Q: A tryptophan stands out at this site on a bacterial DOT1 domain-containing protein. How does the minibinder meet it?

Target: MPSHFLAAPILPTVPKARDLLDRLDNLRWDWQLGIRTRGVVATTKPDANHYATMGYRFVGRIVDALSLGPDDVFVDVGSGRGRVLCCAARRTCRSVVGIEYAPDLCRDACRNAESLRGRRTAIAVHNGLAESFDYSRATVVFLFNPFGASTLDRVLEKLRADRDGQPLRLAFANPDASQDDVFRRHSWLQPFDRWEKQIGGAEHGVAFHHSR

Starting binder: MSKAQKELEKFKKRFKKIQKKLSKADEIDEDDLADFLFSVWDDMKDLLSDMIEYLEKLPDDVPEKKAIAEYAVKVFAVLIKLAETLKEIHKKKN

Predicted complex (target, then binder):
């Protein structure tokens, strides 16, 4: 138990209290879903960002905003330990697919997919590069800032080529300015919504695009 | 009664309702107990979130701020105890 949190001056620091509540809440969600998704993992892959995760309630809001239907194929690019995969798979769609480069994270995601309580949709985890994945069946794509602008540019081009004019919805969480510039260069994707960080309780900004 | 004191009394009333709900756990079937406790958790999380948000907006020189903060610590303590219970239930069902 974090008894130091209960020391006399603990609540004058609103950020520390909010952080503890969020950590406890996410741990309880892991328990409810029967999975283990906590932790940050550093990467040595160039132009890749460290594995991290968003809070379960925020993930749920993003997944709900993407409005998964029974014909959708949901692809999480940089799926890590599979928190987003497991949240998406508790809704009904055609399939849920994770792409993750790190073998250890893929093993964790597979373990979580097997343990998941209340699954409604099958989960597949692919250990590989996002730039090499076949997106031809992907109708909904989610990214949580998994890599920098150079890799994003190549992934968006692969998406365009593989979808070949077929419909696509996309959500990108926690974009930076260089990543926003990449999206502006990909005119086949039209923005349709944007959440700002810490407005309406959002942990991160989220940019939503759909294919033209 | 000051505005801040009125808000503290509202928070206390919400917590008392949550504690009354929690006290009914003995009446809940074992198969439903985890889901019942998760619903109590959500009520406490919402209360704590509202208290933290209010404390953020409240100027440091308001006399009631310390009392509201101390009450939030009390609510946190109950949430931590509930987390321990949920952890044990999770272990049994795995």
């Amino acid at each position: 138990m974090p008894s130091h949190f209960l020391a006399a001056p603990i609540l004058p620091t609103v950020p520390k209290a909010r952080d503890l509540l969020d950590r406890l809440d996410n741990l309880r969600w892991d328990w409810q879903l029967g999975i283990r998704t906590r932790g940050v993992v550093a990467t040595t892959k160039p132009d890749a960002n460290h594995y991290a995760t968003m809070g379960y309630r925020f993930v749920g809001r993003i997944v709900d905003a993407l409005s998964l239907g029974p014909d959708d194929v949901f692809v999480d690019v940089g799926s890590g330990r599979g928190r987003v995969l497991c949240c998406a798979a508790r809704r009904t769609c055609r399939s849920v697919v994770g792409i993750e480069y790190a073998p250890d994270l893929c093993r964790d995601a597979c373990r979580n997919a097997e343990s998941l309580r209340g699954r409604r949709t099958a989960i597949a985890v692919h250990n590989g590069l996002a730039e090499s994945f076949d997106y031809s069946r992907a109708t909904v794509v989610f990214l949580f800032n998994p890599f920098g602008a150079s890799t994003l540019d190549r992934v968006l081009e692969k998406l365009r080529a593989d979808r070949d004019g077929q419909p696509l919805r996309l959500a990108f969480a926690n974009p930076d300015a260089s990543q926003d510039d990449v999206f502006r260069r990909h005119s086949w994707l039209q923005p349709f919504d944007r959440w700002e960080k810490q407005i309406g309780g959002a942990e991160h900004g989220v940019a939503f695009h759909h294919s033209r | 009664m000051s505005k801040a004191q009125k808000e503290l009394e509202k928070f206390k009333k919400r917590f008392k309702k949550i504690q009354k709900k929690l006290s009914k756990a003995d009446e809940i079937d074992e198969d439903d107990l985890a889901d019942f406790l998760f619903s109590v958790w959500d009520d406490m999380k919402d209360l704590l979130s509202d208290m933290i948000e209010y404390l953020e907006k409240l100027p440091d020189d308001v006399p009631e701020k310390k009392a509201i903060a101390e009450y939030a610590v009390k609510v946190f303590a109950v949430l931590i105890k509930l987390a321990e219970t949920l952890k044990e239930i999770h272990k049994k069902k795995n």

A: Binder helix 3 gathers around that tryptophan, target W31, while helix 2 runs along target L21, L24, D25 and R28. All structures and outcomes here are computed predictions, untested by experiment.

Q: Binder I80, in helix 3, only grazes target L24. Is I80V worth making?

A: Probably not; binding is predicted to fall sharply. V80 still grazes L24, so the contacts don't explain the drop.

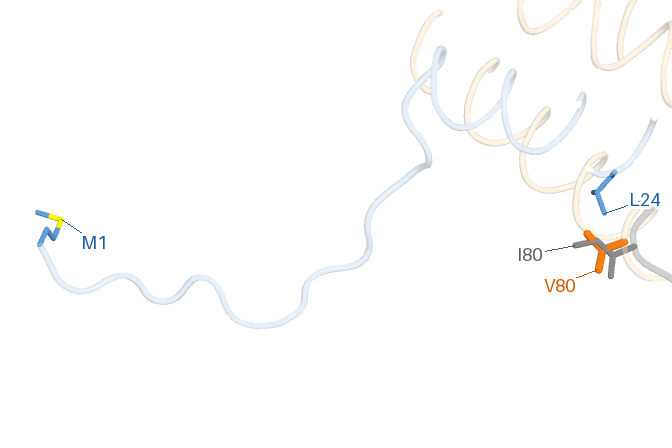
I80V near target M1 and L24, with the old side chain gray, the new one orange and target residues blue. In every panel, a dashed line is a polar contact in that particular model; the text goes by what most predictions agree on, which may be fewer bonds.

Q: Binder W41, in helix 2, lies against target L24, D25 and R28 and hydrogen-bonds to D25. Binder K87, in helix 3, rests on target W31. Can I order W41E with K87D without losing binding?

A: No, predicted binding drops steeply, and no reliable pose emerges. Losing the large ring and putting an acid near D25 could both hurt, but the two replacements' effects can't be separated.

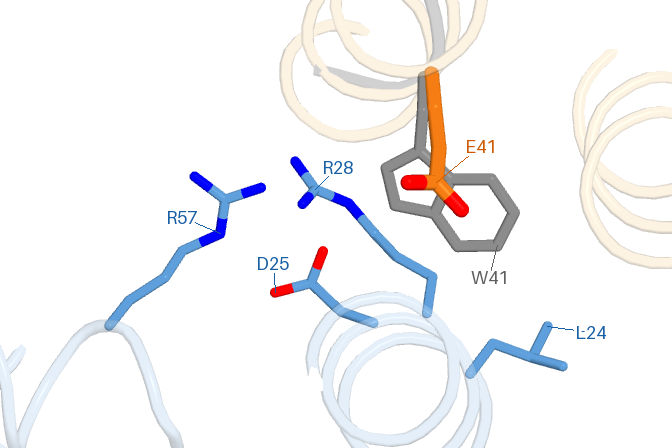
W41E laid onto the earlier pose, with target L24, D25, R28 and R57.

Q: Estimate whether W41Y alone, at that same contact, improves, impairs or maintains binding.

A: It is predicted to impair it severely, leaving the binder's placement uncertain. Tryptophan's broad ring and its hydrogen bond to target D25 seem hard to mimic, even with another aromatic.

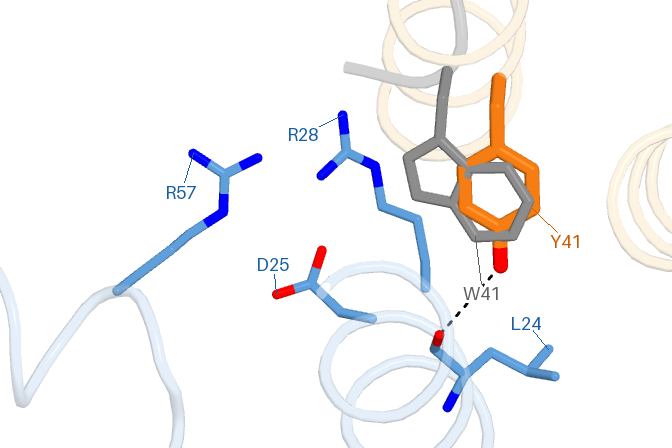
W41Y with target L24, D25, R28 and R57.

Q: Binder E53, in helix 2, brushes target R18. With E53H, would the complex be more or less stable?

A: Much less stable in the prediction, with no dependable pose. A negative charge near R18 may help, though so light a contact hardly explains so large a loss.

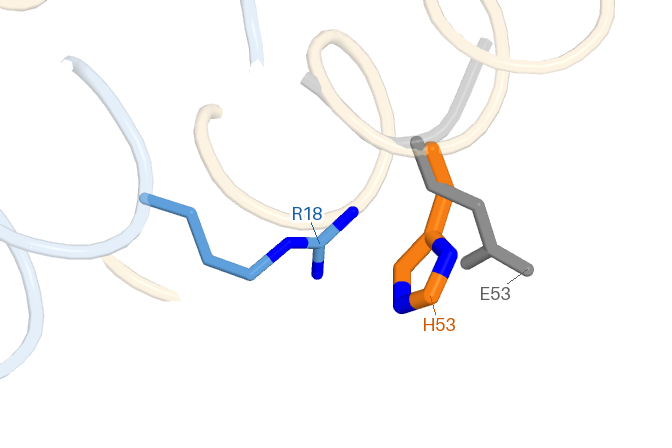
E53H beside target R18.

Q: Binder L79, in helix 3, lightly touches target L21 and L24. Up, down or flat: binding after L79M?

A: Down, as modelled. M79 settles against L21, but leucine's compact, branched shape may fit between these target leucines better than a flexible chain.

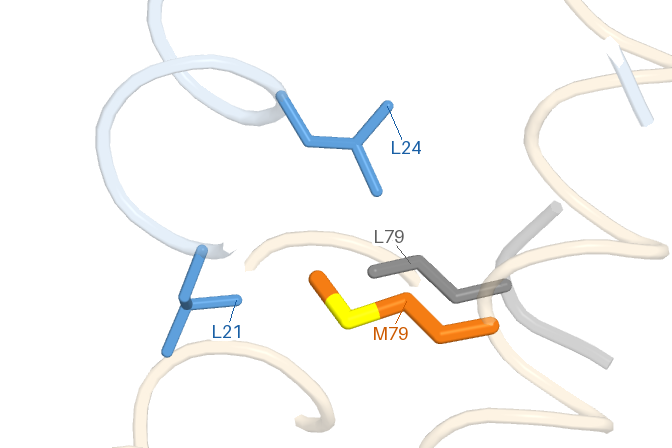
L79M with target L21 and L24.

Q: Binder K93, at the end of helix 3, just reaches target R117. Does K93Y make the binder stick better?

A: No, predicted binding is far worse. The mutant can't be placed with confidence, and the faint original contact offers no clear reason.

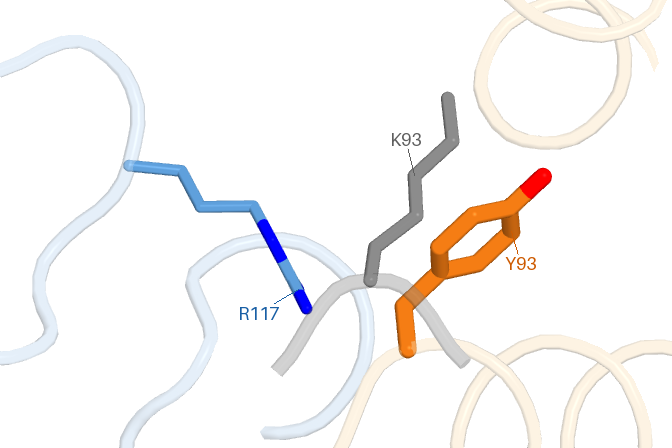
K93Y beside target R117.

Q: Back at binder L79, with its light hold on target L21 and L24, is L79Y worth it?

A: Probably not; a large loss of binding is predicted, and the pose is unresolved. A bulky ring with a polar tip may be too much for this greasy space.

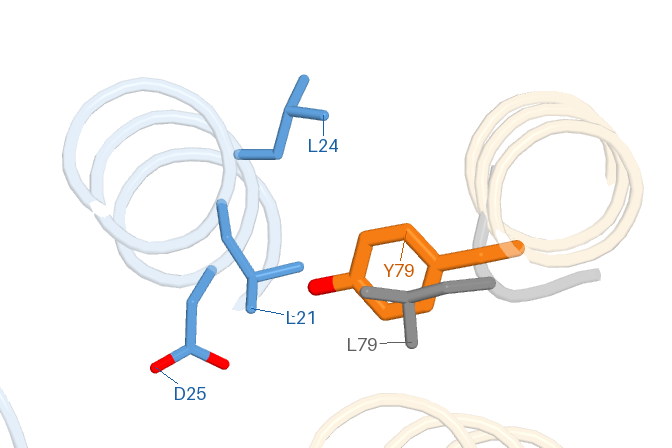
L79Y with target L21, L24 and D25.

Q: Can I remove that side chain with L79G and keep binding?

A: No, binding is expected to drop heavily, again without a trustworthy pose. Glycine offers no side chain to pack and tends to loosen helices. Together, these three mutants suggest that leucine's size and shape matter here.

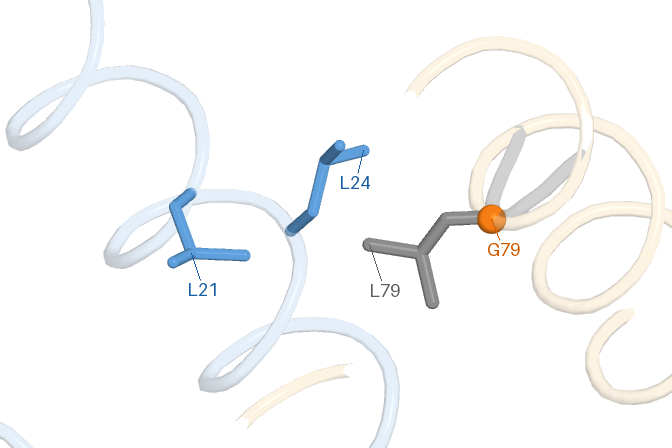
L79G laid onto the earlier pose, with target L21 and L24.

Q: In binder helix 3, A69 skims target L11, and V73 sits against target I10 and L11. Does A69M with V73L improve, impair or maintain binding?

A: It greatly impairs predicted binding, and no convincing arrangement appears. Both side chains grow and might crowd this target loop, but neither can be blamed individually.

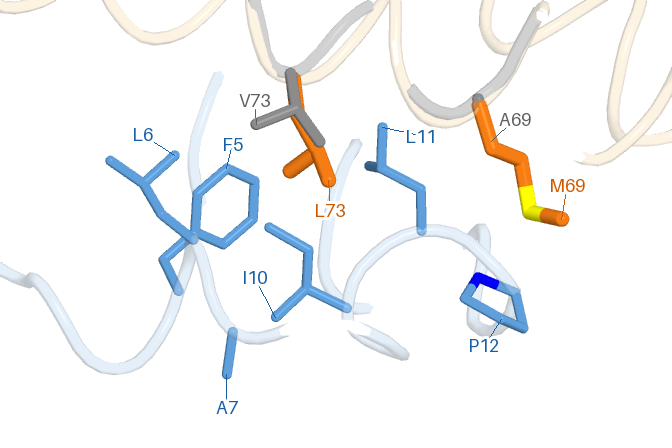
A69M and V73L laid onto the earlier pose, near target residues including I10, L11 and P12.

Q: Binder D46, in helix 2, makes no lasting contact with the target. Would D46F leave the complex more or less stable?

A: More stable, by prediction, so this mutant becomes the running best. F46 only brushes target R57. That contact explains little; removing an acid from a helix facing target D25 might also contribute.

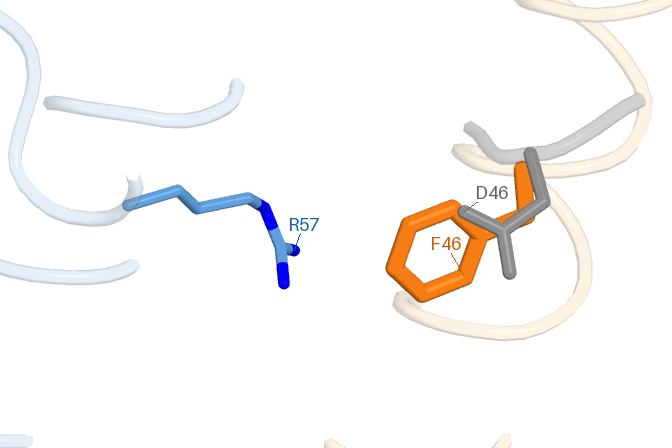
D46F beside target R57.

Q: With D46F carried forward, binder F76 in helix 3 nestles against target A17, L20 and L21. Up, down or flat after F76Y?

A: Far down, the prediction says, with no settled pose. Tyrosine adds only a hydroxyl, but burying it among nonpolar side chains without a hydrogen-bond partner is probably costly.

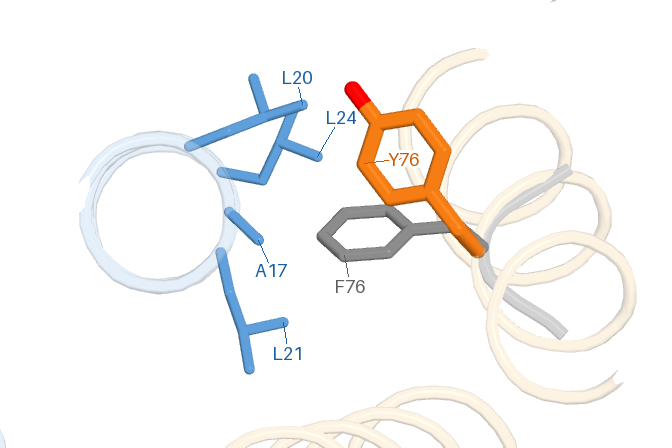
F76Y laid onto the earlier pose, with target A17, L20, L21 and L24.

Q: Binder F38, in helix 2, leans on target R28 and Q32. Does F38W give a better grip?

A: No, computed binding is much weaker, and the binder's position becomes doubtful. The larger ring may not fit where phenylalanine lies along those long polar side chains.

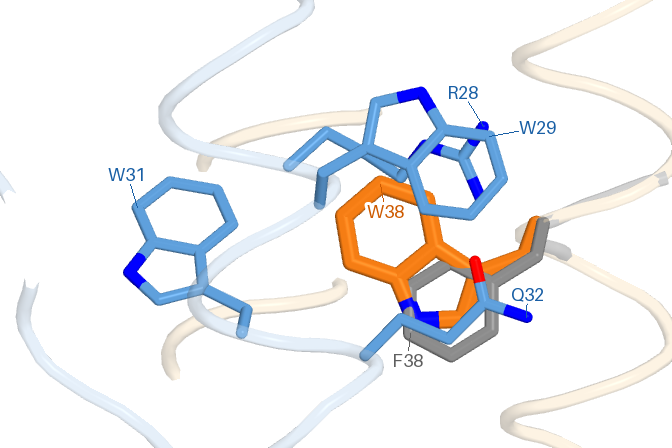
F38W laid onto the earlier pose, with target R28, W29, W31 and Q32.

Q: I'm thinking about A72F in binder helix 3, where the alanine has no consistent target contact. Worth it?

A: Probably, yes. A gain in binding is predicted, and A72F joins D46F in the running best. F72 reaches target A17, while binder F76 gives up its contact there. The new ring plausibly fills nonpolar space that alanine leaves empty.

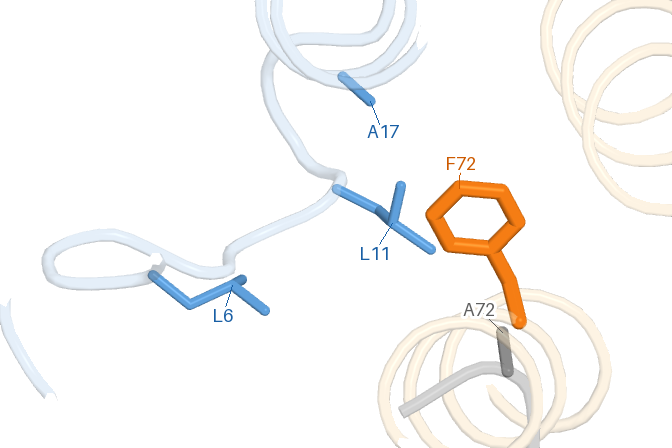
A72F with target L6, L11 and A17.

Q: Binder K87 lies against target W31. Can I order K87R without worrying about binding?

A: Yes, binding is expected to hold about steady. R87 also rests on W31, probably because either long, positive side chain can lie across an aromatic ring. With no clear gain, the running best keeps K87.

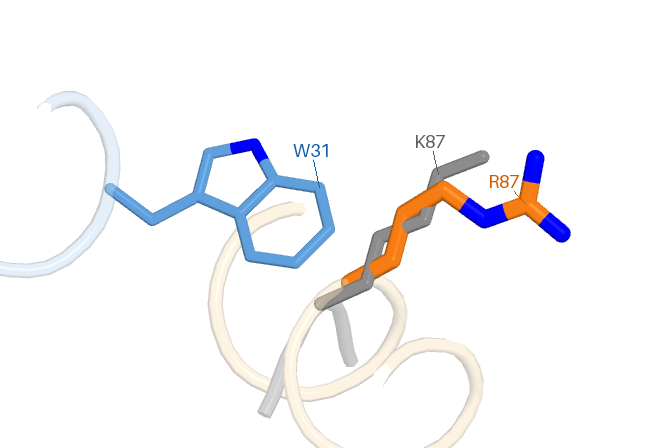
K87R beside target W31.

Q: In binder helix 2, K45 contacts target L21 and D25, close to the similarly charged target R57. Binder I52 meets target A17 and R18. What is your estimate for K45F with I52L?

A: Predicted binding improves, and both replacements enter the running best. F45 lies against target L21, D25 and R57, while L52 keeps A17 and R18 and adds target V14. Binder S49 gains a hydrogen bond to R18, and binder E56 loses its R18 salt bridge and V14 contact. Relief of charge repulsion and broader packing are plausible reasons, but neither replacement can take the credit alone.

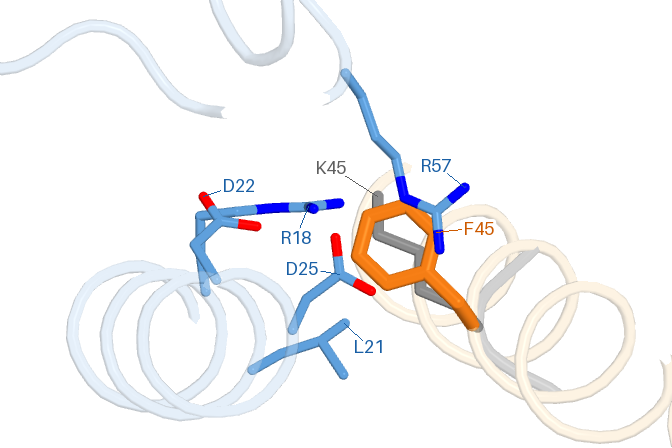
K45F with target R18, L21, D22, D25 and R57.

Q: Binder D42, in helix 2, forms salt bridges with target R28 and R57. With D42E, would the complex be more or less stable?

A: Far less stable, as modelled, so D42 stays. E42 keeps the R28 bridge, presses against that arginine and hydrogen-bonds to target Q32, but loses R57. The pose shifts: binder W41 lets go of target D25, binder F45 trades target R57 for L24 and R28, and binder F38 picks up target W31. The shorter aspartate apparently has the reach to hold both arginines at once.

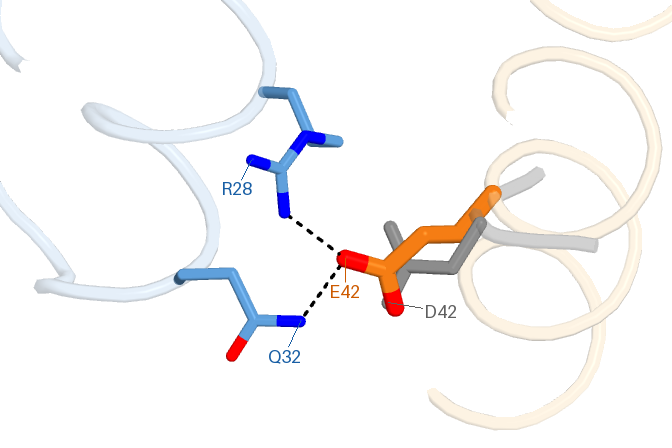
D42E with target R28 and Q32, the old binder laid onto the new pose.

Q: Which design comes out best overall?

A: The one carrying K45F, D46F, I52L and A72F. It is predicted to bind far better than the start, with a confidently modelled interface.

Its sequence: MSKAQKELEKFKKRFKKIQKKLSKADEIDEDDLADFLFSVWDDMFFLLSDMLEYLEKLPDDVPEKKAIAEYFVKVFAVLIKLAETLKEIHKKKN

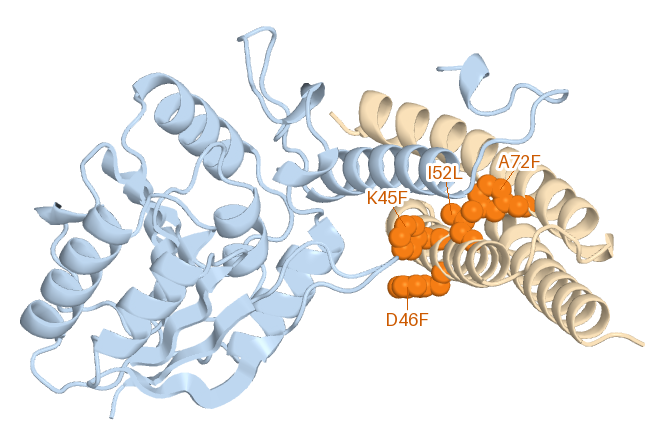
The whole final complex, with the target pale blue, the binder pale orange and side chains that differ from the start as orange spheres.

Q: So what does this target want from a binder?

A: On binder helix 2, the predictions favor tryptophan at 41 to cover target L24, D25 and R28, a short acid at 42 between target R28 and R57, and phenylalanine at 38. They also favor phenylalanine at 46, and F45 together with L52, a pair spanning the target from V14 to D25.

On binder helix 3, they favor nonpolar side chains of closely matched size: F72 on target A17, F76 among target L6, L20 and L21, L79 on target L24, and I80 on target F5 and L6. Binder A83, L86, K87 and H90 surround target W31, with arginine serving about as well at 87.

The predictions argue against adding a hydroxyl at binder position 76, lengthening the acid at 42, enlarging 38, enlarging 69 and 73 together, or swapping out W41. Light contact is no guarantee that a position is free, either: the replacements at binder E53, L79, I80 and K93 all weaken predicted binding. The single replacements that help both put phenylalanine where the binder previously has no steady hold on the target.